# Minibinder replacements against an Enhydrobacter response regulator

The target is a response regulator from Enhydrobacter sp., possibly a single domain of it.

Target sequence: MASFNNPKAGQDPGRLDGLNILVAEDDFVIAEYVRTVIEWAGGSAIGPAAMVANARTLAMTEPLDGAVLDIQLRDGDAVPIMDLLDSRGVPFVVLTGHAHTVLPNRFHHAPYLAKPFEEAELIRRLAEALEYGRAPLPAWRHMTSRARGNC

Starting minibinder: SDEEERAEKLRERIEVSAMVLAGFPDLREQVDEIKDRLNRSEPDEAELRDKPRKMRRLLREAMELRRRQ

Here is the predicted structure of the unmutated complex.
Amino acid sequence: MASFNNPKAGQDPGRLDGLNILVAEDDFVIAEYVRTVIEWAGGSAIGPAAMVANARTLAMTEPLDGAVLDIQLRDGDAVPIMDLLDSRGVPFVVLTGHAHTVLPNRFHHAPYLAKPFEEAELIRRLAEALEYGRAPLPAWRHMTSRARGNC
Amino acid sequence: SDEEERAEKLRERIEVSAMVLAGFPDLREQVDEIKDRLNRSEPDEAELRDKPRKMRRLLREAMELRRRQ
């Protein structure tokens, strides 16, 4: 194993610079970890939201470029949030606590990340999701990759 | 200065992480050390980078201490 490879997080050029990333997670330790990783990478963490109801409100009212979602939240599962984000073209990463967690096939396009995870793994999965989602960009933020200035 | 403003913003964010970690007594000494080093009047660029990274590692360690999911 390449444990002697120094993670280049301190040399990362702000992979998420200027991006708004929704965090939906009811474990406040994990939520804080995700928040600090996103912000270190130059992004802004929206939320964190511990409940589906709150995450839905943020997904409808905030400009989002991506999201990090736990499958289970305090008031239910995150499937309704995933559907909302898909309908708006906002890419997301799914956090899972168990290998046995099953999501509908329509979400298999999203990167999955098992808990616990390293910050480099979270950044890699977010970058993967964002590159997939960039063709097309989220319309509800008034951003598209080819037509940002048309509105 | 821009460095002092960034340091102050980091101190505020570190306090949030420290409050989250208050429930983990085994990590208290390391959290306190991070806070002490960042509260010096002029932390250098290495500290502004290294101490938040150490705090993130402690948060990850806390995730592991709370039964794996």

All structures and outcomes here are computed predictions, and none has been tested by experiment.

## The binder's third helix

If you tried R49A and L59E in the binder, what outcome would you anticipate? Its Arg49 rests on the target's Trp40, and its Leu59 on Glu32 and Tyr33.

Result: A steep decline in predicted binding, with no reliable docked arrangement. A carboxylate at 59 could be repelled by the target's Glu32, though this mutant alone cannot separate the replacements. The starting sequence remains the working design.

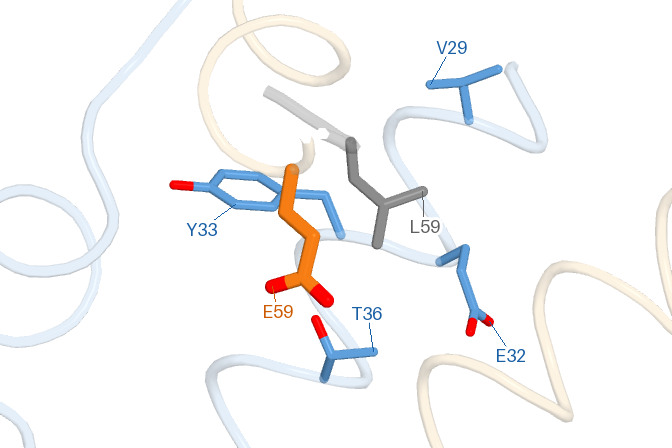
L59E, overlaid on the earlier pose near target Glu32 and Tyr33, with the old side chain gray, the new one orange and target residues blue. These views use one predicted model apiece and draw its polar contacts as dashes; the text follows the consensus of the predictions, so the two can differ.

Does R49A by itself weaken or strengthen binding? It shortens the side chain lying against the target's Trp40.

Result: Neither; predicted binding is steady, and the replacement is not kept. Ala49 has no lasting contact with the target, so the arginine seems dispensable. That points to L59E as the likely problem in the previous mutant.

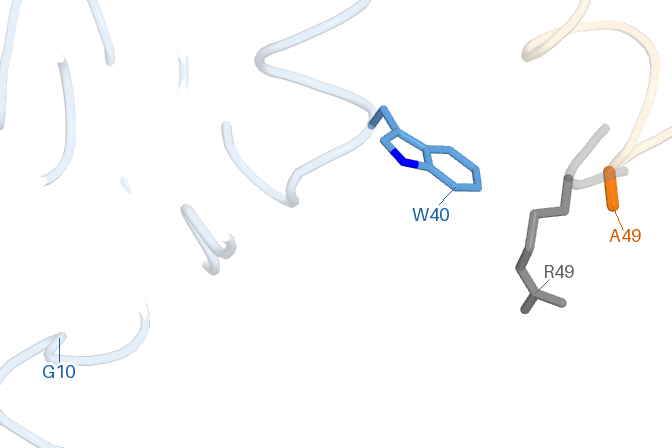
R49A with target Gly10 and Trp40.

Is R66E a good idea or a bad one for binding? The binder's Arg66 forms a salt bridge with the target's Asp27 and touches Val29.

Result: A good idea by the prediction: affinity rises, and R66E joins the working design. Glu66 still touches Val29, but now puts a negative charge near Asp27. The contacts do not explain the gain.

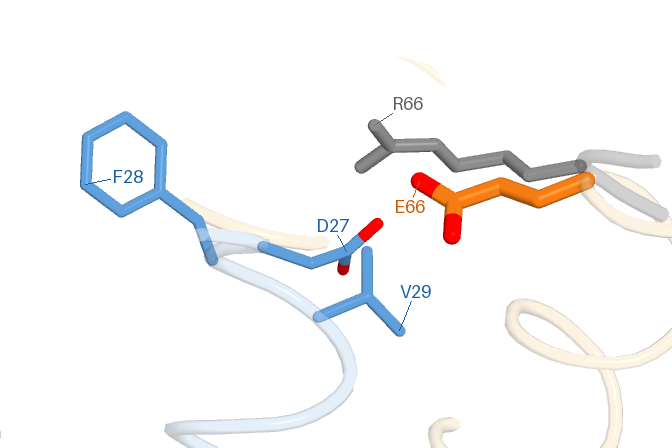
R66E with target Asp27, Phe28 and Val29.

Is the mutant with R56F, R60Y and R67P a stronger binder? Arg56 pairs with the target's Glu119 and lies across Thr36, Val37 and Trp40. Arg60 pairs with Glu118 and leans on Tyr33, while Arg67 touches His98 and Pro116.

Result: No, it is predicted to be far weaker, finds no dependable placement and is dropped. The aromatic rings cannot form salt bridges, and proline tends to disrupt a helix. Any of these changes could be responsible.

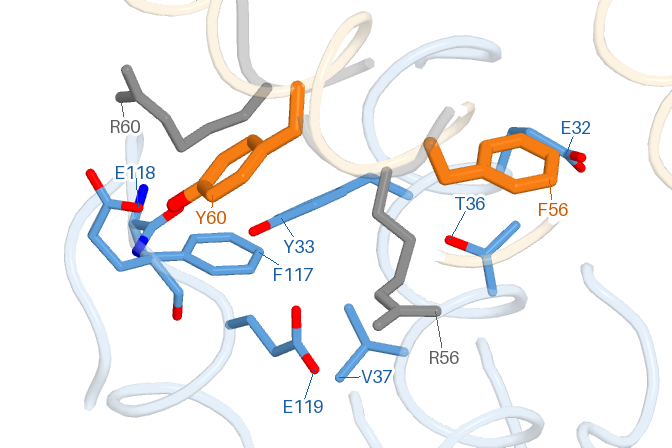
R56F and R60Y, overlaid on the earlier pose near target Tyr33, Glu118 and Glu119.

If L59F were made, would you call the result a stronger or weaker binder? Leu59 sits against the target's Glu32 and Tyr33.

Result: Much weaker in the model, which cannot place the binder with confidence. Phenylalanine is hydrophobic like leucine, so the trouble is probably shape: a broad, rigid ring may not fit against this target helix. Leucine stays.

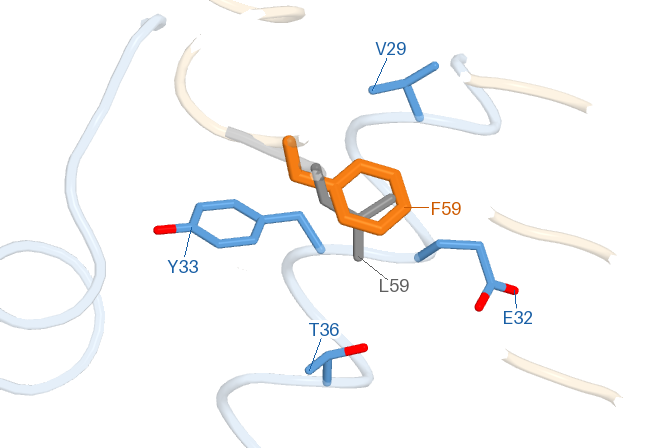
L59F with target Val29, Glu32, Tyr33 and Thr36.

What would you anticipate from L59Y together with R60A? Both original residues touch the target's Tyr33, with Leu59 also meeting Glu32 and Arg60 pairing with Glu118.

Result: A large predicted decline, again without a settled complex, so neither is kept. Tyrosine may crowd position 59 as phenylalanine seems to, and alanine gives up a salt bridge. Their shares of the loss are unknown.

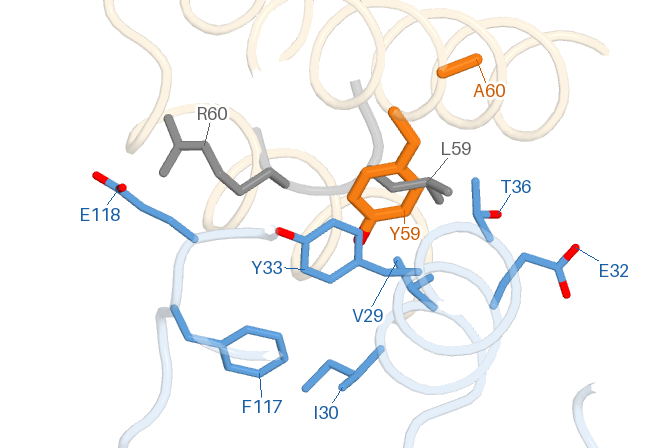
L59Y and R60A with target Glu32, Tyr33 and Glu118.

Do E64V and R67Q together weaken or strengthen binding? Glu64 and Arg67 both touch the target's Pro116, and Arg67 also reaches His98.

Result: They strengthen predicted binding, and both enter the working design. Val64 stays on Pro116, while Gln67 lies against Lys115 and Pro116. Valine plausibly suits the nonpolar proline ring, and neutral glutamine may sit more easily than arginine beside a lysine. Neither can be credited separately.

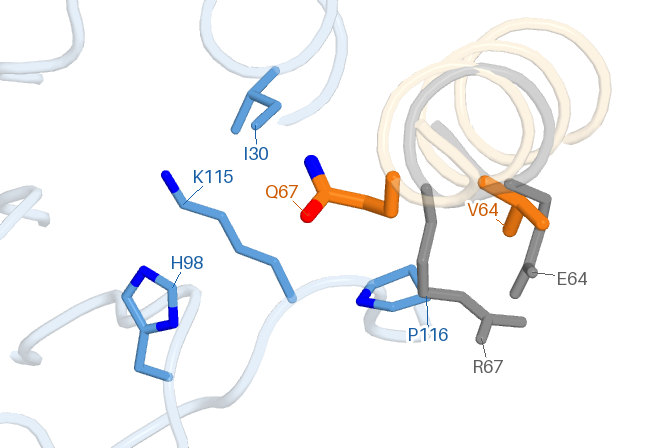
E64V and R67Q with target His98, Lys115 and Pro116.

## Along the target helix from Glu32 to Trp40

How about R13H, R56I and L59K: good idea or bad? Arg13, on the binder's first helix, pairs with the target's Glu39 and lies near Arg35. Arg56 pairs with Glu119 and covers Thr36, Val37 and Trp40, while Leu59 touches Glu32, Tyr33 and Thr36.

Result: A bad idea in the model; binding drops sharply and the mutant is set aside. His13 only grazes Thr36, Ile56 keeps contact with Glu119 but cannot pair with its charge, and Lys59 hydrogen-bonds to Thr36. The binder's Ser17 also lets go of Glu32. Its Arg60 picks up a salt bridge to Glu119, apparently too little to offset the losses.

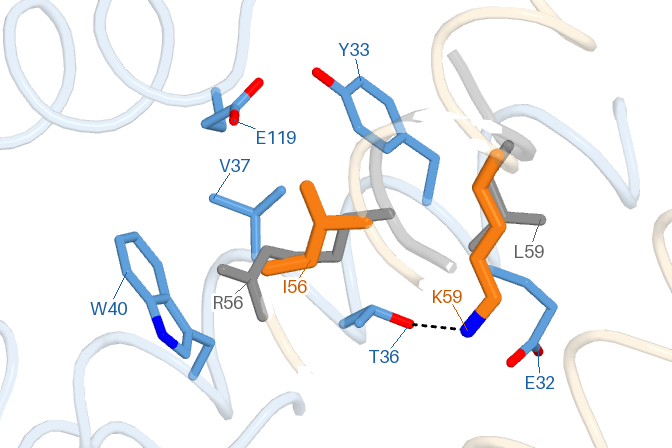
R56I and L59K with target Tyr33, Thr36 and Glu119.

Is the mutant carrying E4A, V16A and M55L a stronger binder? Val16 just brushes the target's Glu32 and Arg35, and neither Glu4 nor Met55 has a steady target contact.

Result: Yes, it is predicted to be stronger, and it becomes the working design. Ala16 settles against Glu32, while Ala4 and Leu55 stay out of the interface. The binder's Arg13 gains a salt bridge to Glu32 and contact with Thr36, and its Leu10 reaches Trp40, although Ser17 loses its hydrogen bonds to Glu32. The smaller residue at 16 may let the first helix seat differently, but the other replacements could contribute by stabilizing the binder's fold.

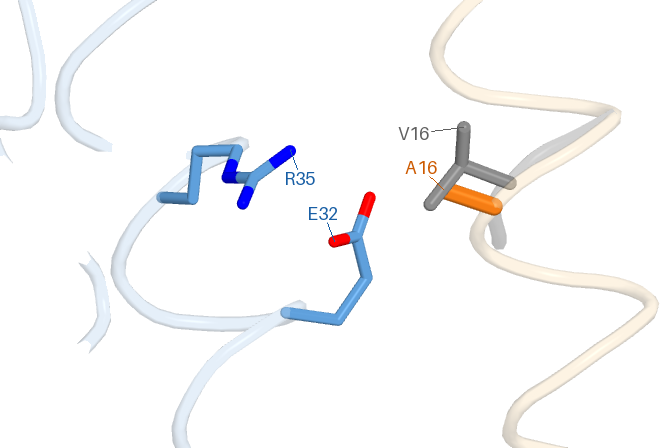
V16A with target Glu32 and Arg35.

## Around the target's Glu118 and Glu119

If R60A were made alone, would the binder be stronger or weaker? Arg60 now rests on the target's Tyr33, pairs with Glu118 and hydrogen-bonds to the backbone of Phe117.

Result: Far weaker by prediction, with no convincing bound position. Alanine has neither the reach nor the polar tip for those interactions, which suggests that Arg60 is an anchor. It is retained.

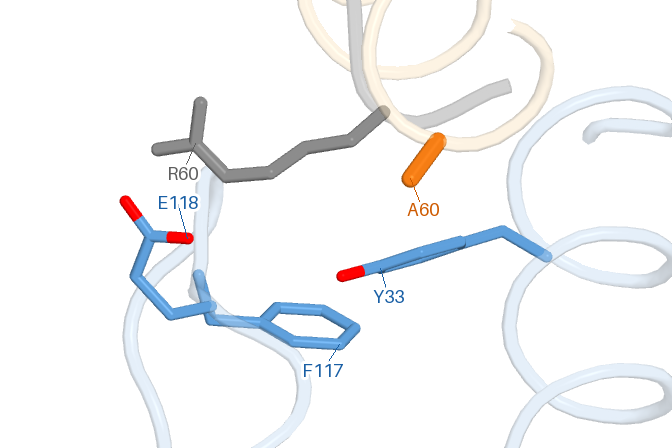
R60A, overlaid on the earlier pose near target Tyr33, Phe117 and Glu118.

If you tried R60E instead, what would you anticipate? It replaces the same arginine, beside the target's Tyr33, Phe117 and Glu118, with an acidic side chain.

Result: A large decline in computed binding, so Arg60 stays. Glu60 touches and hydrogen-bonds to Tyr33, but faces Glu118 with a like charge. The binder's Leu10 and Arg13 also lose hold of Trp40. Taken with R60A, this suggests that the site needs a positive, hydrogen-bonding tip as well as length.

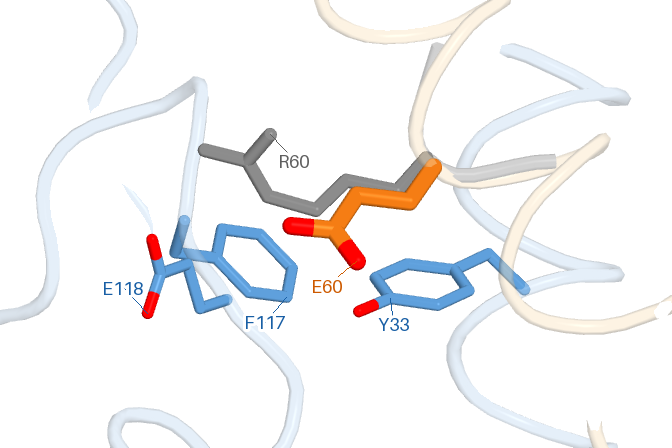
R60E with target Tyr33, Phe117 and Glu118.

Does combining R13M, R56E and E66M weaken or strengthen binding? Arg13 bridges the target's Glu32 and Glu39, Arg56 pairs with Glu119, and Glu66 touches Val29 near Asp27.

Result: It greatly weakens predicted binding, leaves the docking uncertain and is not adopted. Methionine at 13 cannot pair with the target's acids, and glutamate at 56 would probably repel Glu119. The part played by Met66 is unresolved.

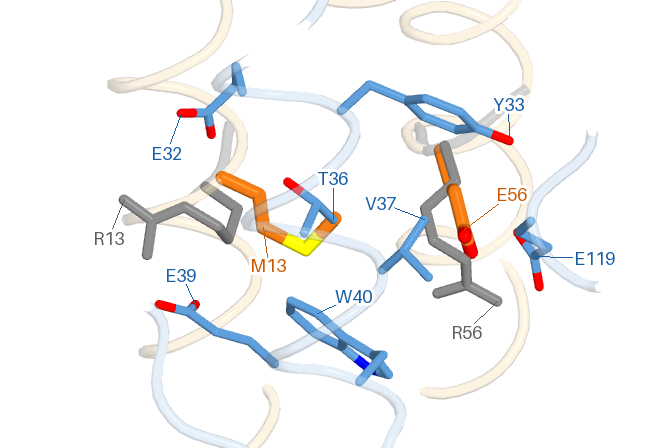
R13M and R56E, overlaid on the earlier pose near target Glu32, Glu39 and Glu119.

L10A, F24I and R56K: good idea or bad? Leu10 touches the target's Trp40, and the loop residue Phe24 skims Val29. Arg56 lies on Thr36 and Val37 and pairs with Glu119.

Result: A bad idea as modelled, with a steep drop, and the working design stands. Lys56 preserves the salt bridge and Ile24 still skims Val29, but Ala10 loses Trp40. The binder's Arg13 comes away from Glu32, Arg35 and Thr36 as Ser17 regains its hydrogen bonds to Glu32. A loosened first helix may be the cause, though no replacement is isolated.

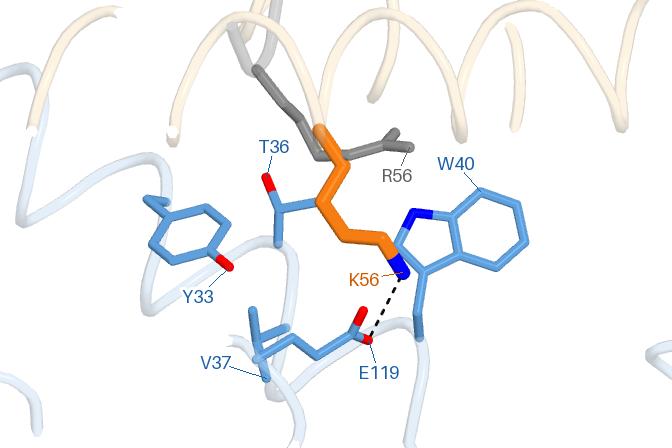
R56K with target Tyr33, Thr36 and Glu119.

## From the target's Val29 to Trp40

Is the V20I and L59Y mutant a stronger binder? Val20 nestles against the target's Phe28, Val29 and Glu32, and Leu59 against Glu32 and Tyr33.

Result: No, it is predicted to be much weaker, with no trustworthy fit, and is discarded. Both replacements add bulk where the helices meet. The earlier L59F result makes the ring at 59 a likely cause, so little can be concluded about Ile20.

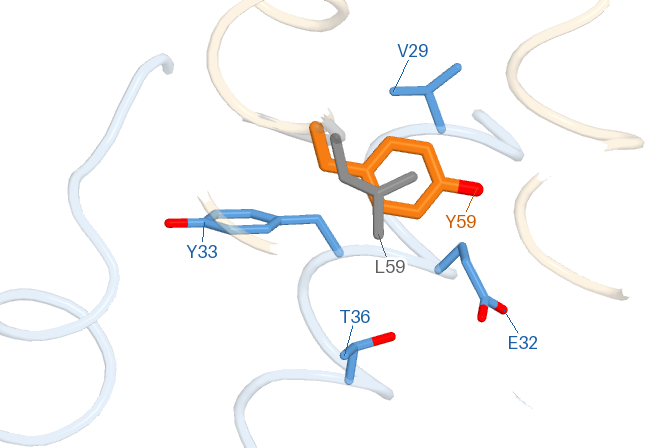
L59Y, overlaid on the earlier pose near target Glu32 and Tyr33.

If R13Y and P52L were made, would you call the binder stronger or weaker? Arg13 pairs with the target's Glu32 and Glu39 and runs along Arg35, Thr36 and Trp40. Pro52 also rests on Trp40.

Result: Far weaker in the prediction, so both are left out. Tyr13 touches Arg35 and hydrogen-bonds to Glu39, but forms no salt bridge. Leu52 only brushes Thr36, and the binder's Leu10 slips off Trp40. Lost charge pairing and poorer cover of the tryptophan could both matter.

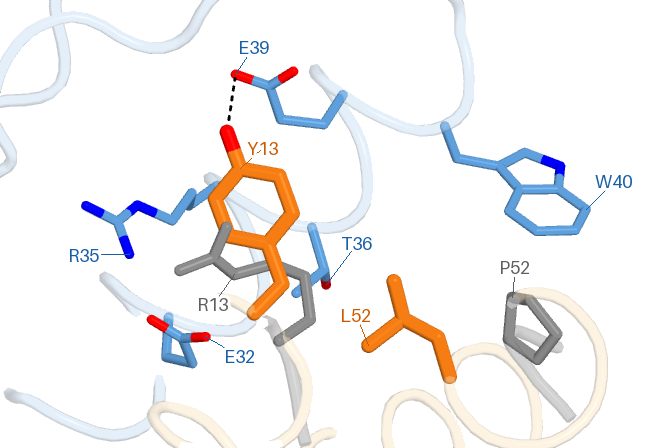
R13Y and P52L with target Arg35, Glu39 and Trp40.

What outcome would you anticipate from E66Y? The binder's Glu66 touches the target's Val29 and sits close to the similarly charged Asp27.

Result: A large predicted decline, and Glu66 is kept. Tyr66 lies on Asp27 rather than Val29, and the binder's Arg13 loses its close packing with Glu39. The ring may fit this edge poorly, but the contacts hardly account for a loss this large.

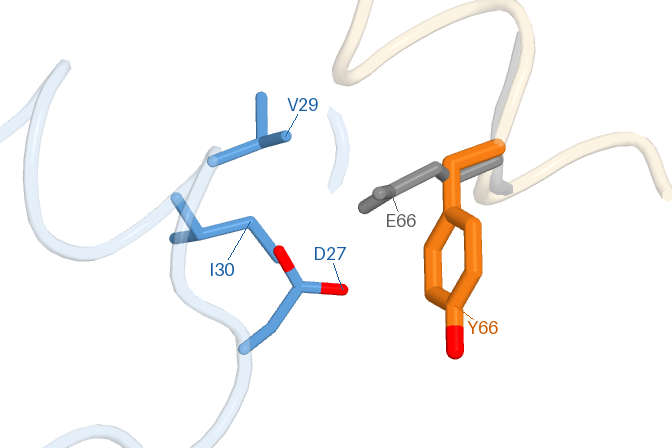
E66Y with target Asp27, Val29 and Ile30.

Do R56D, A62V and E66M weaken or strengthen binding? Arg56 touches the target's Thr36 and Val37 and pairs with Glu119, while Ala62 and Glu66 both meet Val29.

Result: They weaken predicted binding severely, no clear docking emerges, and none is carried forward. Aspartate is short and shares the charge of Glu119, and valine may crowd Val29. Both mutants with an acid at 56 also contain E66M, so the charge explanation remains an inference.

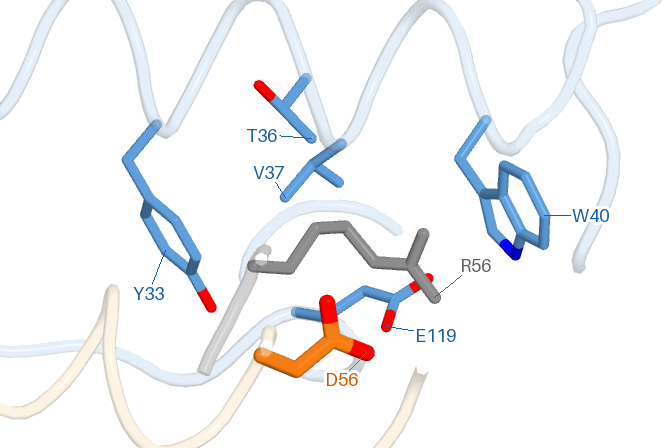
R56D with target Thr36, Val37 and Glu119.

R56M with E66V: good idea or bad? Arg56 spans the target's Thr36, Val37 and Glu119, and Glu66 lies on Val29 near Asp27.

Result: Neither, really. Predicted binding holds steady, and the working design is unchanged. Met56 covers the same residues and adds Trp40, while Val66 barely reaches Asp27. The binder's Arg60 takes over the salt bridge to Glu119, and its Arg53 meets Trp40 as Leu10, Arg13 and Pro52 leave it. A long, flexible side chain at 56 may therefore suffice when a neighbor supplies the charge.

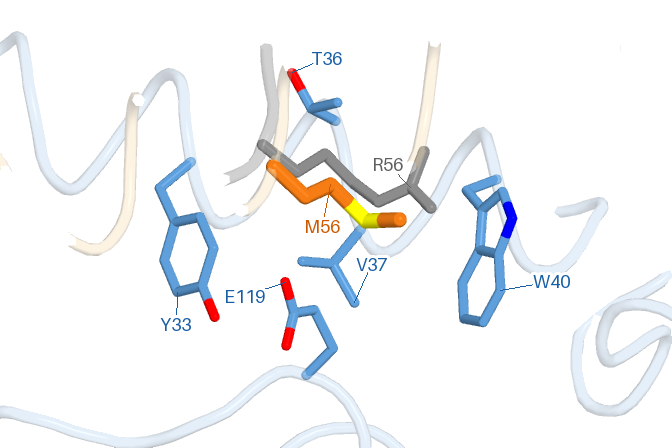
R56M with target Thr36, Val37, Trp40 and Glu119.

Is the D44T and P52A mutant a stronger binder? Asp44 sits in a binder loop with no steady target contact, and Pro52 touches the target's Trp40.

Result: No, it is predicted to be weaker and is not kept. Neither new residue holds on to the target. The binder's Leu10 leaves Trp40, and Arg13 loses Glu32 and Thr36 while Ser17 returns to Glu32. Pro52 may help seat the binder around the tryptophan, though an effect of Thr44 on the loop cannot be excluded.

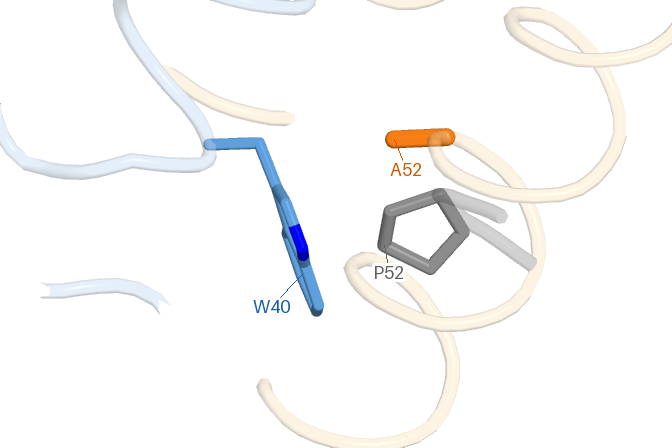
P52A with target Trp40.

## What this target wants from a binder

The best design carries E4A, V16A, M55L, E64V, R66E and R67Q. It is predicted to bind far better than the start, with a confidently modelled interface.

Final minibinder: SDEAERAEKLRERIEASAMVLAGFPDLREQVDEIKDRLNRSEPDEAELRDKPRKLRRLLREAMVLEQRQ

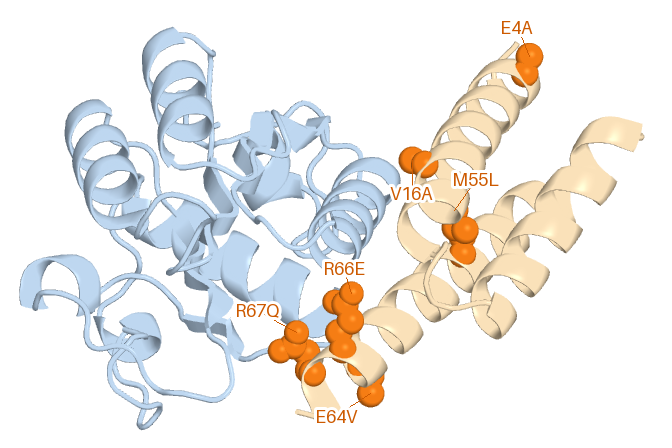
The final complex, with the target pale blue, the binder pale orange and side chains that differ from the start as orange spheres.

The predictions favor long, basic side chains facing the target's glutamates. The clearest case is the binder's Arg60, which reaches Glu118 and the Phe117 backbone. Arg13, between the target's Glu32 and Glu39, also appears valuable, although it is never replaced alone. Binder position 56 suits arginine opposite Glu119, with methionine tolerated in one combination.

In the center, the predictions favor a close fit of modest nonpolar residues: the binder's Leu59 against Glu32 and Tyr33, with Ala16, Val20 and Ala62 nearby. Its Met63 covers the target's Ile30, Tyr33, Pro116 and Phe117, though that position is never varied. At one end, the binder's Lys9, Leu10 and Pro52 gather around Trp40, while Arg49 appears optional. At the other, its Val64 and Gln67 are favored as a pair beside Pro116, and glutamate at 66 does better than arginine or tyrosine despite the target's nearby Asp27.

The predictions argue against aromatic rings at binder position 59, against alanine or glutamate at 60, and, less directly, against charges at 59 or acids at 56. Position 66 shows that a salt bridge need not be worth keeping, so each charge pair deserves its own test.